# Redesigning a minibinder against a Sigma-70 family sigma factor

The target is a Sigma-70 family RNA polymerase sigma factor from Thermoanaerobacteraceae, possibly a single domain of it.

Target sequence: MVNILDEAVIKEILKSMIIEQFKNGGLVLELTKRDIEKFKHCLALIKDASIPANEKHEATIFVKGMNDALKRLHEMTGEREFAIFYNYCIEGKTRNEIADALNIDISTVARNKEKALKKLSIILYPEINITNMM

Starting binder: SDDEEEFKKVADSIYELLKALREYGLEDVSDELKEIVNEIIEIAKKNDDFKFIRALEFLKAMKEPLEIVLRILKKNQ

Every structure and outcome here is a model prediction, not an experimental result.

## Mutant 1

We change binder Ala55 to Asp, in helix 3, where the alanine only grazes target Glu127. The model estimates that this boosts binding, so Asp55 is carried forward. The contacts do not explain the gain: the aspartate sits near the like charge of Glu127, and binder Ile36 loses its packing against target Thr131.

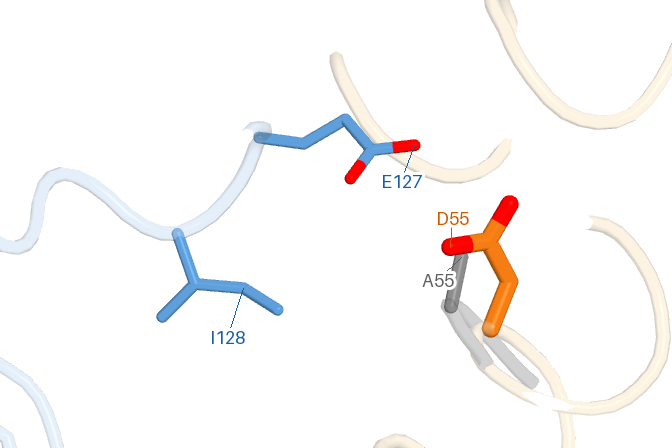
Ala55 to Asp near target Glu127 and Ile128, with the old side chain gray, the new one orange and target residues blue. These views use one predicted model apiece and draw its polar contacts as dashes; the discussion ignores those that don't recur across predictions.

## Mutant 2

Binder Leu33 to Asn alters a helix 2 residue resting on target Ile18 and Phe22. The predicted outcome is a large loss of binding. The model cannot place the binder reliably, probably because this hydrophobic patch needs leucine's particular shape and greasy surface.

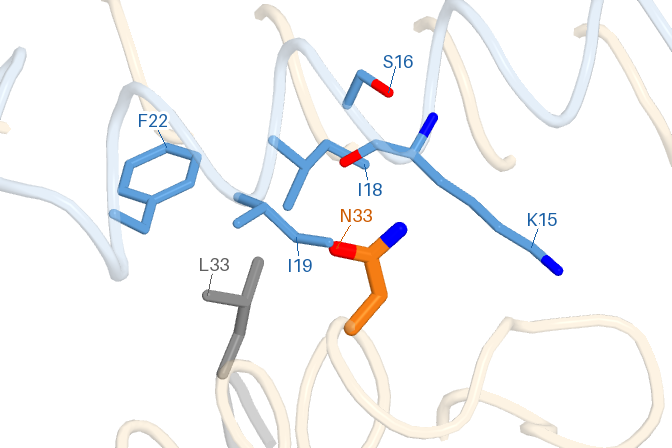
Leu33 to Asn beside target Ile18 and Phe22.

## Mutant 3

Binder Phe58 to Glu and Leu73 to Ala both fall in helix 3. The ring lies against target Leu27, Val28, Leu31, Tyr125 and Ile128, and the leucine against target Lys11 and Leu14. Predicted affinity sinks far below the best design so far. No dependable pose emerges; burying a charge and stripping away packing could each be responsible.

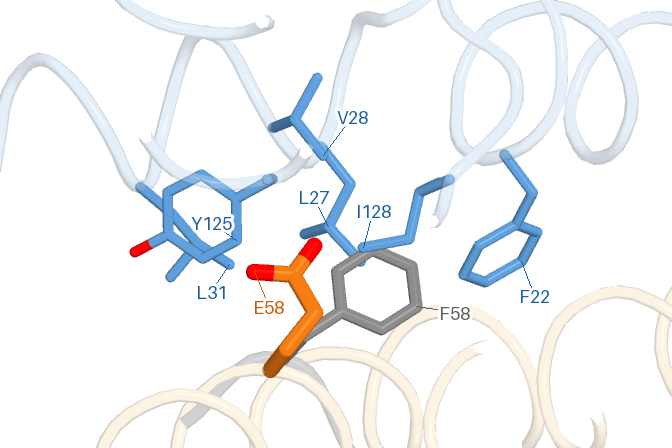
Phe58 to Glu among target Leu27, Val28, Leu31, Tyr125 and Ile128.

## Mutant 4

Binder Gly25 to His, in a loop, comes with Glu39 to Met, in helix 2. The old residues just brush target Lys11 and Glu127, respectively. The prediction is a large loss of affinity. The docking becomes uncertain, which such light contacts do not explain.

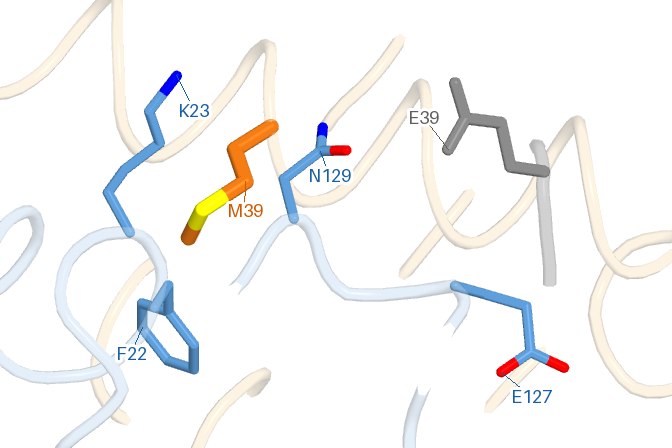
Glu39 to Met near target Glu127 and Asn129.

## Mutant 5

Binder Gly25 to Ser changes only the loop glycine next to target Lys11. The model estimates that this greatly diminishes binding, and it finds no convincing pose. Since even serine is costly, the loop may need a backbone conformation that favors glycine, which would also fit the histidine mutant.

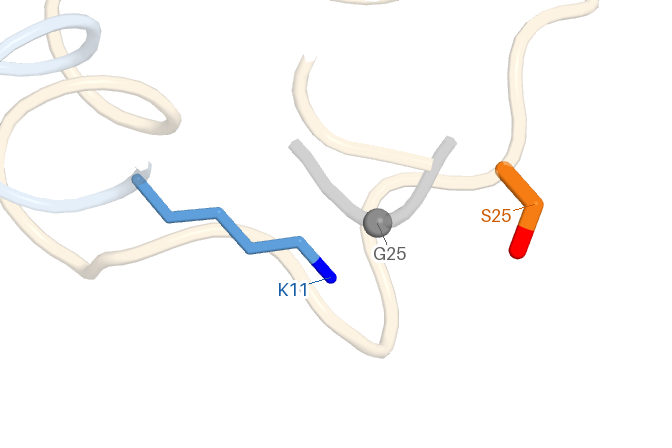
Gly25 to Ser beside target Lys11.

## Mutant 6

Binder helix 3 takes Phe50 to Tyr, Lys51 to Pro and Val69 to Pro. Phe50 nestles against target Phe62, Gly65, Met66 and Leu124, Lys51 skims target Leu124 and Pro126, and Val69 meets target Leu14 and Ile18. The computed outcome is a large loss of binding.

The binder shifts. Pro69 keeps the valine's partners, but Tyr50 only grazes target Leu124 and Pro126, and binder Arg54 loses its salt bridge to target Asp35. The prolines may distort the helix, or the added hydroxyl may not fit.

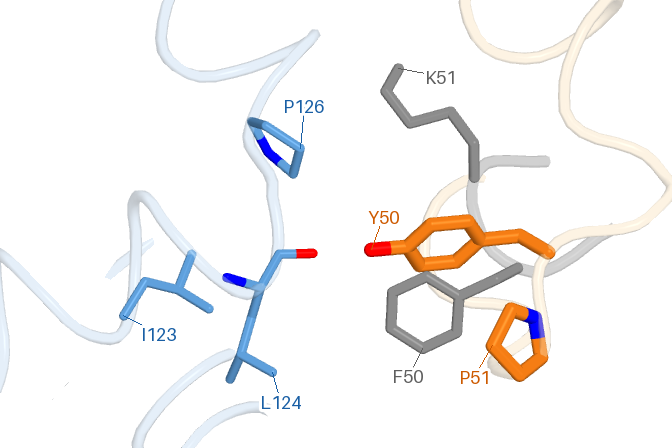
Phe50 to Tyr and Lys51 to Pro near target Ile123, Leu124 and Pro126.

## Mutant 7

We combine binder Glu39 to Trp, Phe50 to Ser and Lys51 to Asn. Glu39 and Lys51 lightly touch the target around Leu124 to Glu127, while Phe50 occupies the patch by target Phe62. Predicted affinity falls far below the best design so far, with no reliable pose. Losing the ring is a plausible cause, though it is not tested alone.

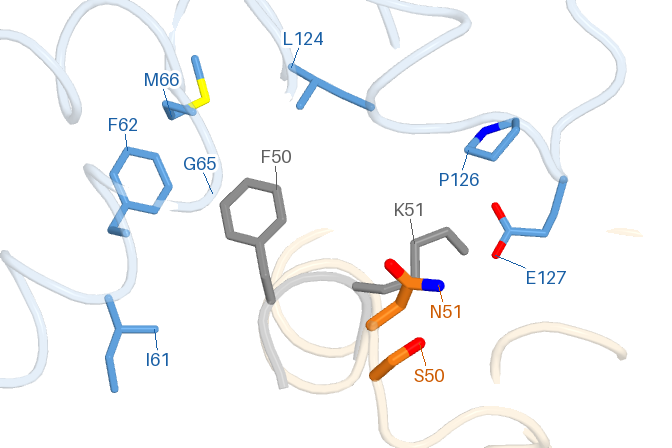
Phe50 to Ser and Lys51 to Asn near target Phe62, Met66, Leu124 and Pro126.

## Mutant 8

Binder Leu33 to Ile and Ile36 to Phe sit a turn apart in helix 2. Leu33 covers target Ile18 and Phe22, and Ile36 brushes target Phe22 and Ile128. A large loss of affinity is predicted, and the binder's placement is unclear. Both residues stay hydrophobic, so shape may be the difficulty.

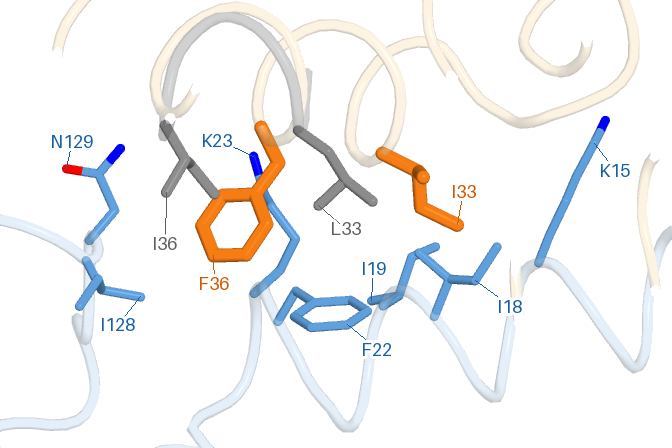
Leu33 to Ile and Ile36 to Phe near target Ile18, Phe22 and Ile128.

## Mutant 9

Binder Phe50 to Leu trims the side chain by target Phe62 and Met66, while Ala61 to Leu enlarges one facing target Leu27 and Leu31. The model estimates that the pair greatly weakens binding, and offers no trustworthy pose. Leucine might underfill the first site, crowd the second, or both.

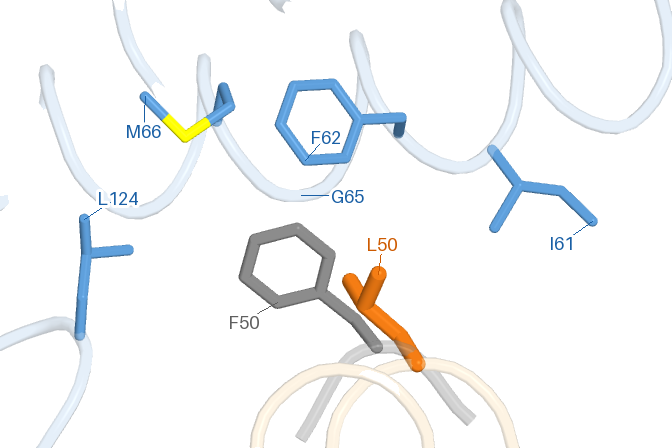
Phe50 to Leu beside target Phe62, Gly65, Met66 and Leu124.

## Mutant 10

Binder Arg54 to Asp reverses a charge in helix 3. The arginine forms a salt bridge with target Asp35, lies near target Lys38 and leans on target Phe62 and Tyr125. The predicted outcome is a large loss of binding, without a settled pose. Aspartate probably lacks the reach for these contacts and may also repel Asp35.

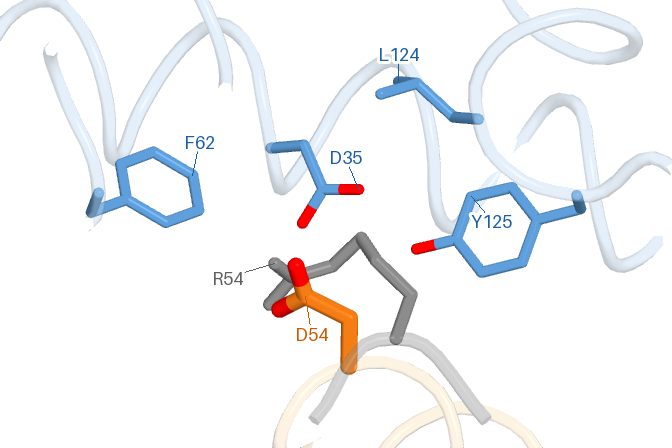
Arg54 to Asp near target Asp35, Phe62 and Tyr125.

## Mutant 11

Next come binder Leu33 to Phe, Leu73 to Tyr and Lys75 to Asn. Leu33 touches target Ile18 and Phe22, Leu73 touches target Lys11 and Leu14, and Lys75 has no consistent partner. Modelled affinity drops far below the best design so far. The docking is uncertain, perhaps because a rigid ring fits poorly at one or both leucine sites.

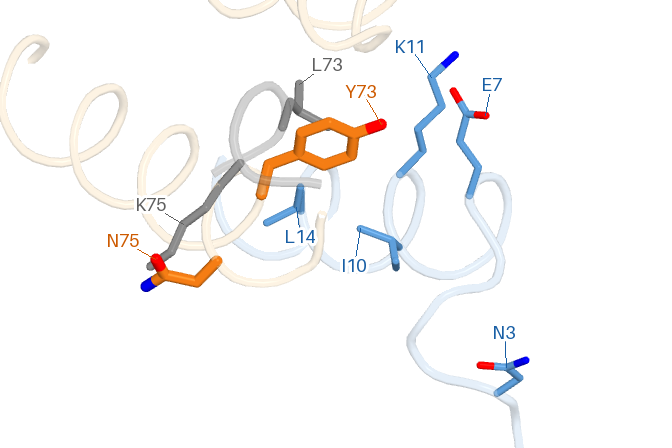
Leu73 to Tyr and Lys75 to Asn near target Ile10, Lys11 and Leu14.

## Mutant 12

Binder Phe58 to Tyr alters the ring against target Leu27, Val28, Leu31, Tyr125 and Ile128, and Pro65 to Ile replaces a helix 3 proline touching target Phe22. The prediction is a gain of affinity, and both changes are carried forward.

Tyr58 keeps the ring's partners except Tyr125, while Ile65 spreads across target Gln21, Phe22 and Leu27. Binder Ala61 lets go of target Leu31, and binder Leu66 of target Phe22. Broader packing at position 65 and a more regular helix could explain the gain, but neither change is tested alone.

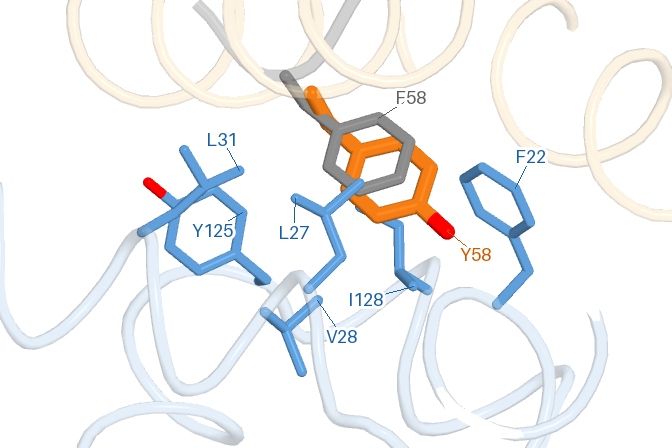
Phe58 to Tyr among target Leu27, Val28, Leu31 and Ile128.

## Mutant 13

Binder Ile43 to Phe, in helix 2, is paired with Ile53 to Met, in helix 3. Ile43 rests on target Glu127, and Ile53 makes no lasting target contact. The model estimates that binding is essentially unchanged, so the pair is not adopted. Phe43 stays on Glu127 and Met53 reaches target Glu58 and Ile61, but the extra contact brings no evident benefit.

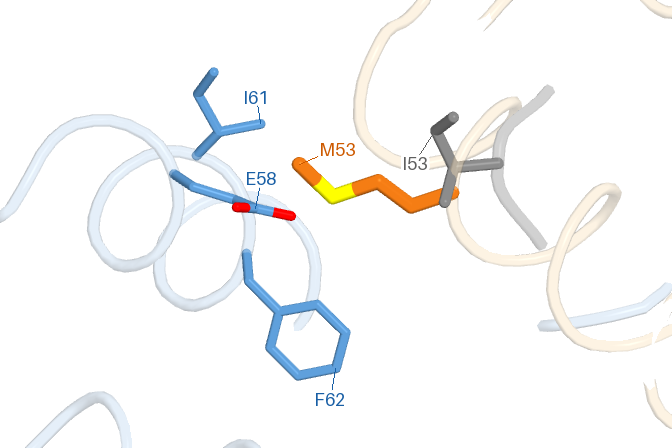
Ile53 to Met near target Glu58, Ile61 and Phe62.

## Mutant 14

Binder Ile43 to Phe and Ile53 to Met return, joined by Lys51 to Ala. In the best design so far, Ile43 meets target Glu127, Ile53 has no steady partner, and Lys51 grazes target Ile123 and Glu127. The predicted outcome is a gain in binding, and all three are carried forward.

Met53 again reaches target Glu58 and Ile61, and Phe43 now covers target Pro126 as well as Glu127. Only Ala51 distinguishes this from mutant 13, so it makes the difference in this background. Having no steady target contact itself, it may make room for the ring or stabilize the helix.

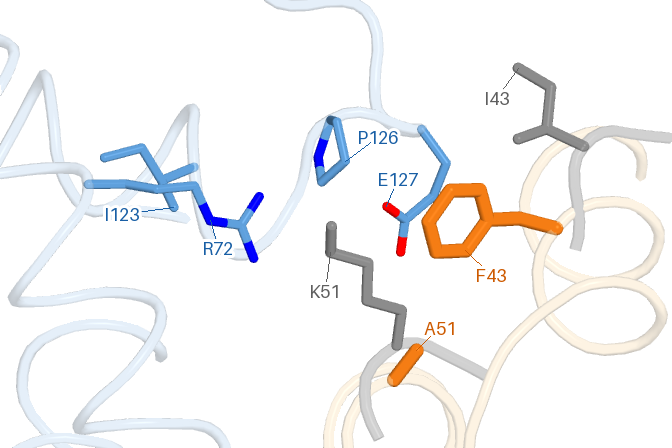
Ile43 to Phe and Lys51 to Ala near target Ile123, Pro126 and Glu127.

## Mutant 15

We change binder Arg54 to Trp, Ile65 to Val and Leu73 to Trp. Arg54 now hydrogen-bonds to the backbone of target Leu124 and lies along that residue and Tyr125. Ile65 covers target Gln21, Phe22 and Leu27, and Leu73 meets target Lys11 and Leu14. Predicted affinity sinks far below the best design so far, with no credible pose. Either bulky tryptophan could clash, and valine offers less surface.

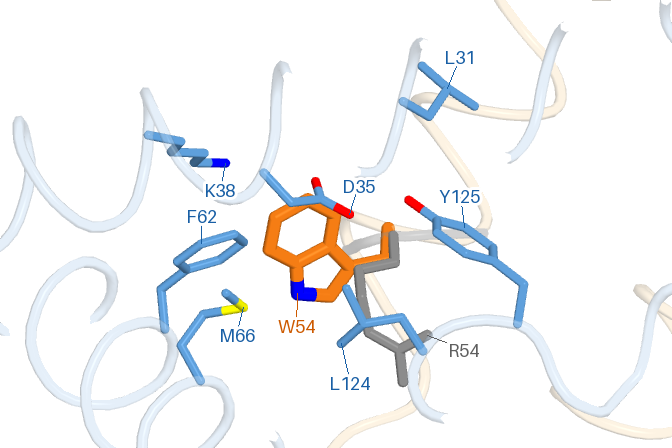
Arg54 to Trp near target Asp35, Leu124 and Tyr125.

## Mutant 16

Binder Tyr24 to Trp, in helix 1, accompanies Arg54 to Val and Asp55 to Lys. Tyr24 hydrogen-bonds through its backbone to target Lys11, Arg54 holds target Leu124 and Tyr125, and Asp55 sits near target Glu127. The prediction is a large loss of affinity.

Yet the new contacts look attractive. Trp24 keeps the backbone bond, while Lys55 forms a salt bridge with Glu127 and takes over the hydrogen bond to Leu124. However, Val54 retains only Tyr125, and binder Ile65 leaves target Leu27. Losing the arginine's reach may outweigh the new charge pair.

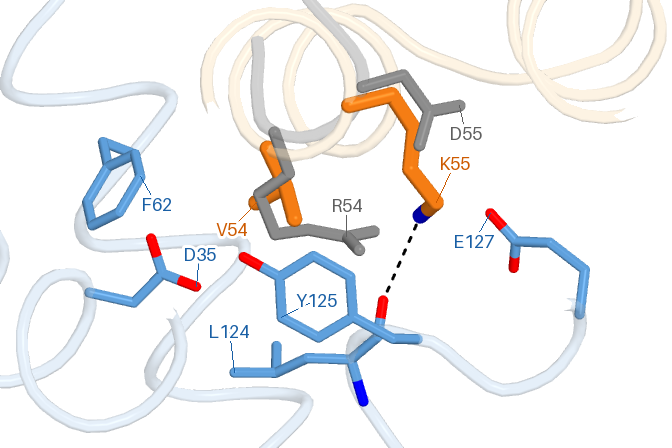
Arg54 to Val and Asp55 to Lys near target Leu124, Tyr125 and Glu127.

## Mutant 17

Binder Leu33 to Ile and Ile40 to Val alter helix 2, where Leu33 contacts target Ile18 and Phe22 and Ile40 contacts target Ile128. The model estimates that binding is greatly diminished, and cannot dock the binder confidently. The result again suggests that leucine's shape matters at position 33, although the shorter Val40 may contribute.

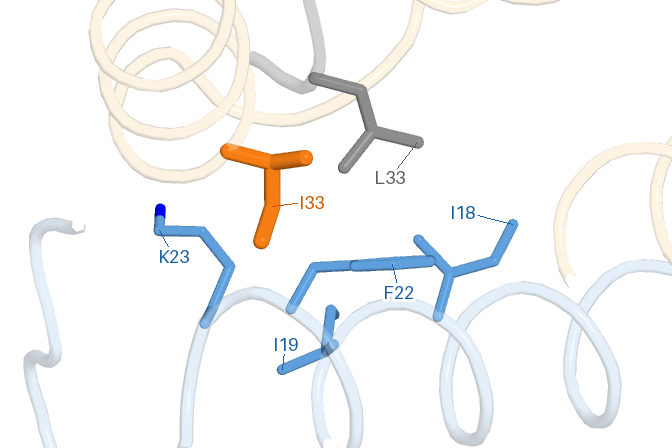
Leu33 to Ile beside target Ile18 and Phe22.

## Mutant 18

Binder Glu32 to Ala, Asp55 to Asn and Ile65 to Ala are made together. Glu32 forms a salt bridge with target Lys23, Asp55 neighbors target Glu127, and Ile65 spans target Gln21, Phe22 and Leu27. The predicted outcome is a large loss of binding.

Asn55 gains a hydrogen bond to Glu127, but Ala32 only skims Lys23, Ala65 keeps only Phe22, and binder Phe43 leaves target Pro126. The lost salt bridge and packing probably outweigh the new bond.

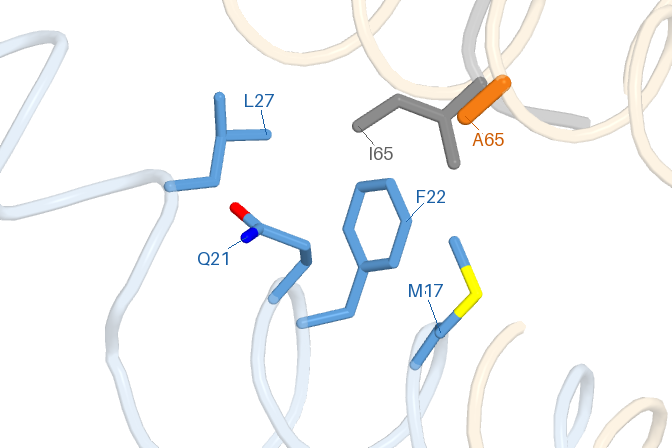
Ile65 to Ala near target Gln21, Phe22 and Leu27.

## What this target wants from a binder

The best design overall is mutant 14, which carries Ile43 to Phe, Lys51 to Ala, Ile53 to Met, Ala55 to Asp, Phe58 to Tyr and Pro65 to Ile. It is predicted to bind far better than the starting binder, with a confidently modelled interface.

Final binder: SDDEEEFKKVADSIYELLKALREYGLEDVSDELKEIVNEIIEFAKKNDDFAFMRDLEYLKAMKEILEIVLRILKKNQ

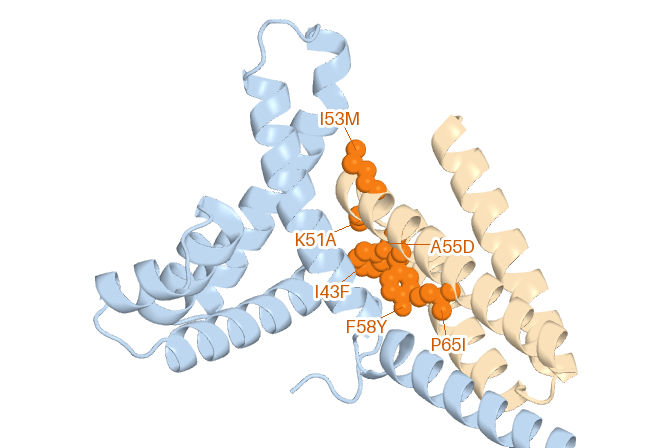
The final complex, with the target pale blue, the binder pale orange and side chains that differ from the start as orange spheres.

The predictions favor a closely fitted, mostly hydrophobic face on binder helices 2 and 3. Binder Leu33 and Ile65 flank target Phe22, binder Tyr58 lies against target Leu27, Val28, Leu31 and Ile128, and binder Phe50 sits by target Phe62 and Met66. Binder Val69 and Leu73 continue the face over target Leu14. Every mutant replacing Leu33, Phe50 or Leu73 fares much worse, even with another hydrophobic residue, though most carry other changes too.

Around that face, the predictions favor glycine at binder position 25, a long arginine at 54, and a small alanine at 51 alongside Phe43 and Met53. They favor Asp55 over alanine despite its like-charged neighbor, and the best design keeps the salt bridge from binder Glu32 to target Lys23. They argue against putting polar residues on the hydrophobic patches, resizing side chains that already fit, adding prolines to helix 3, or trading established packing for a new polar contact.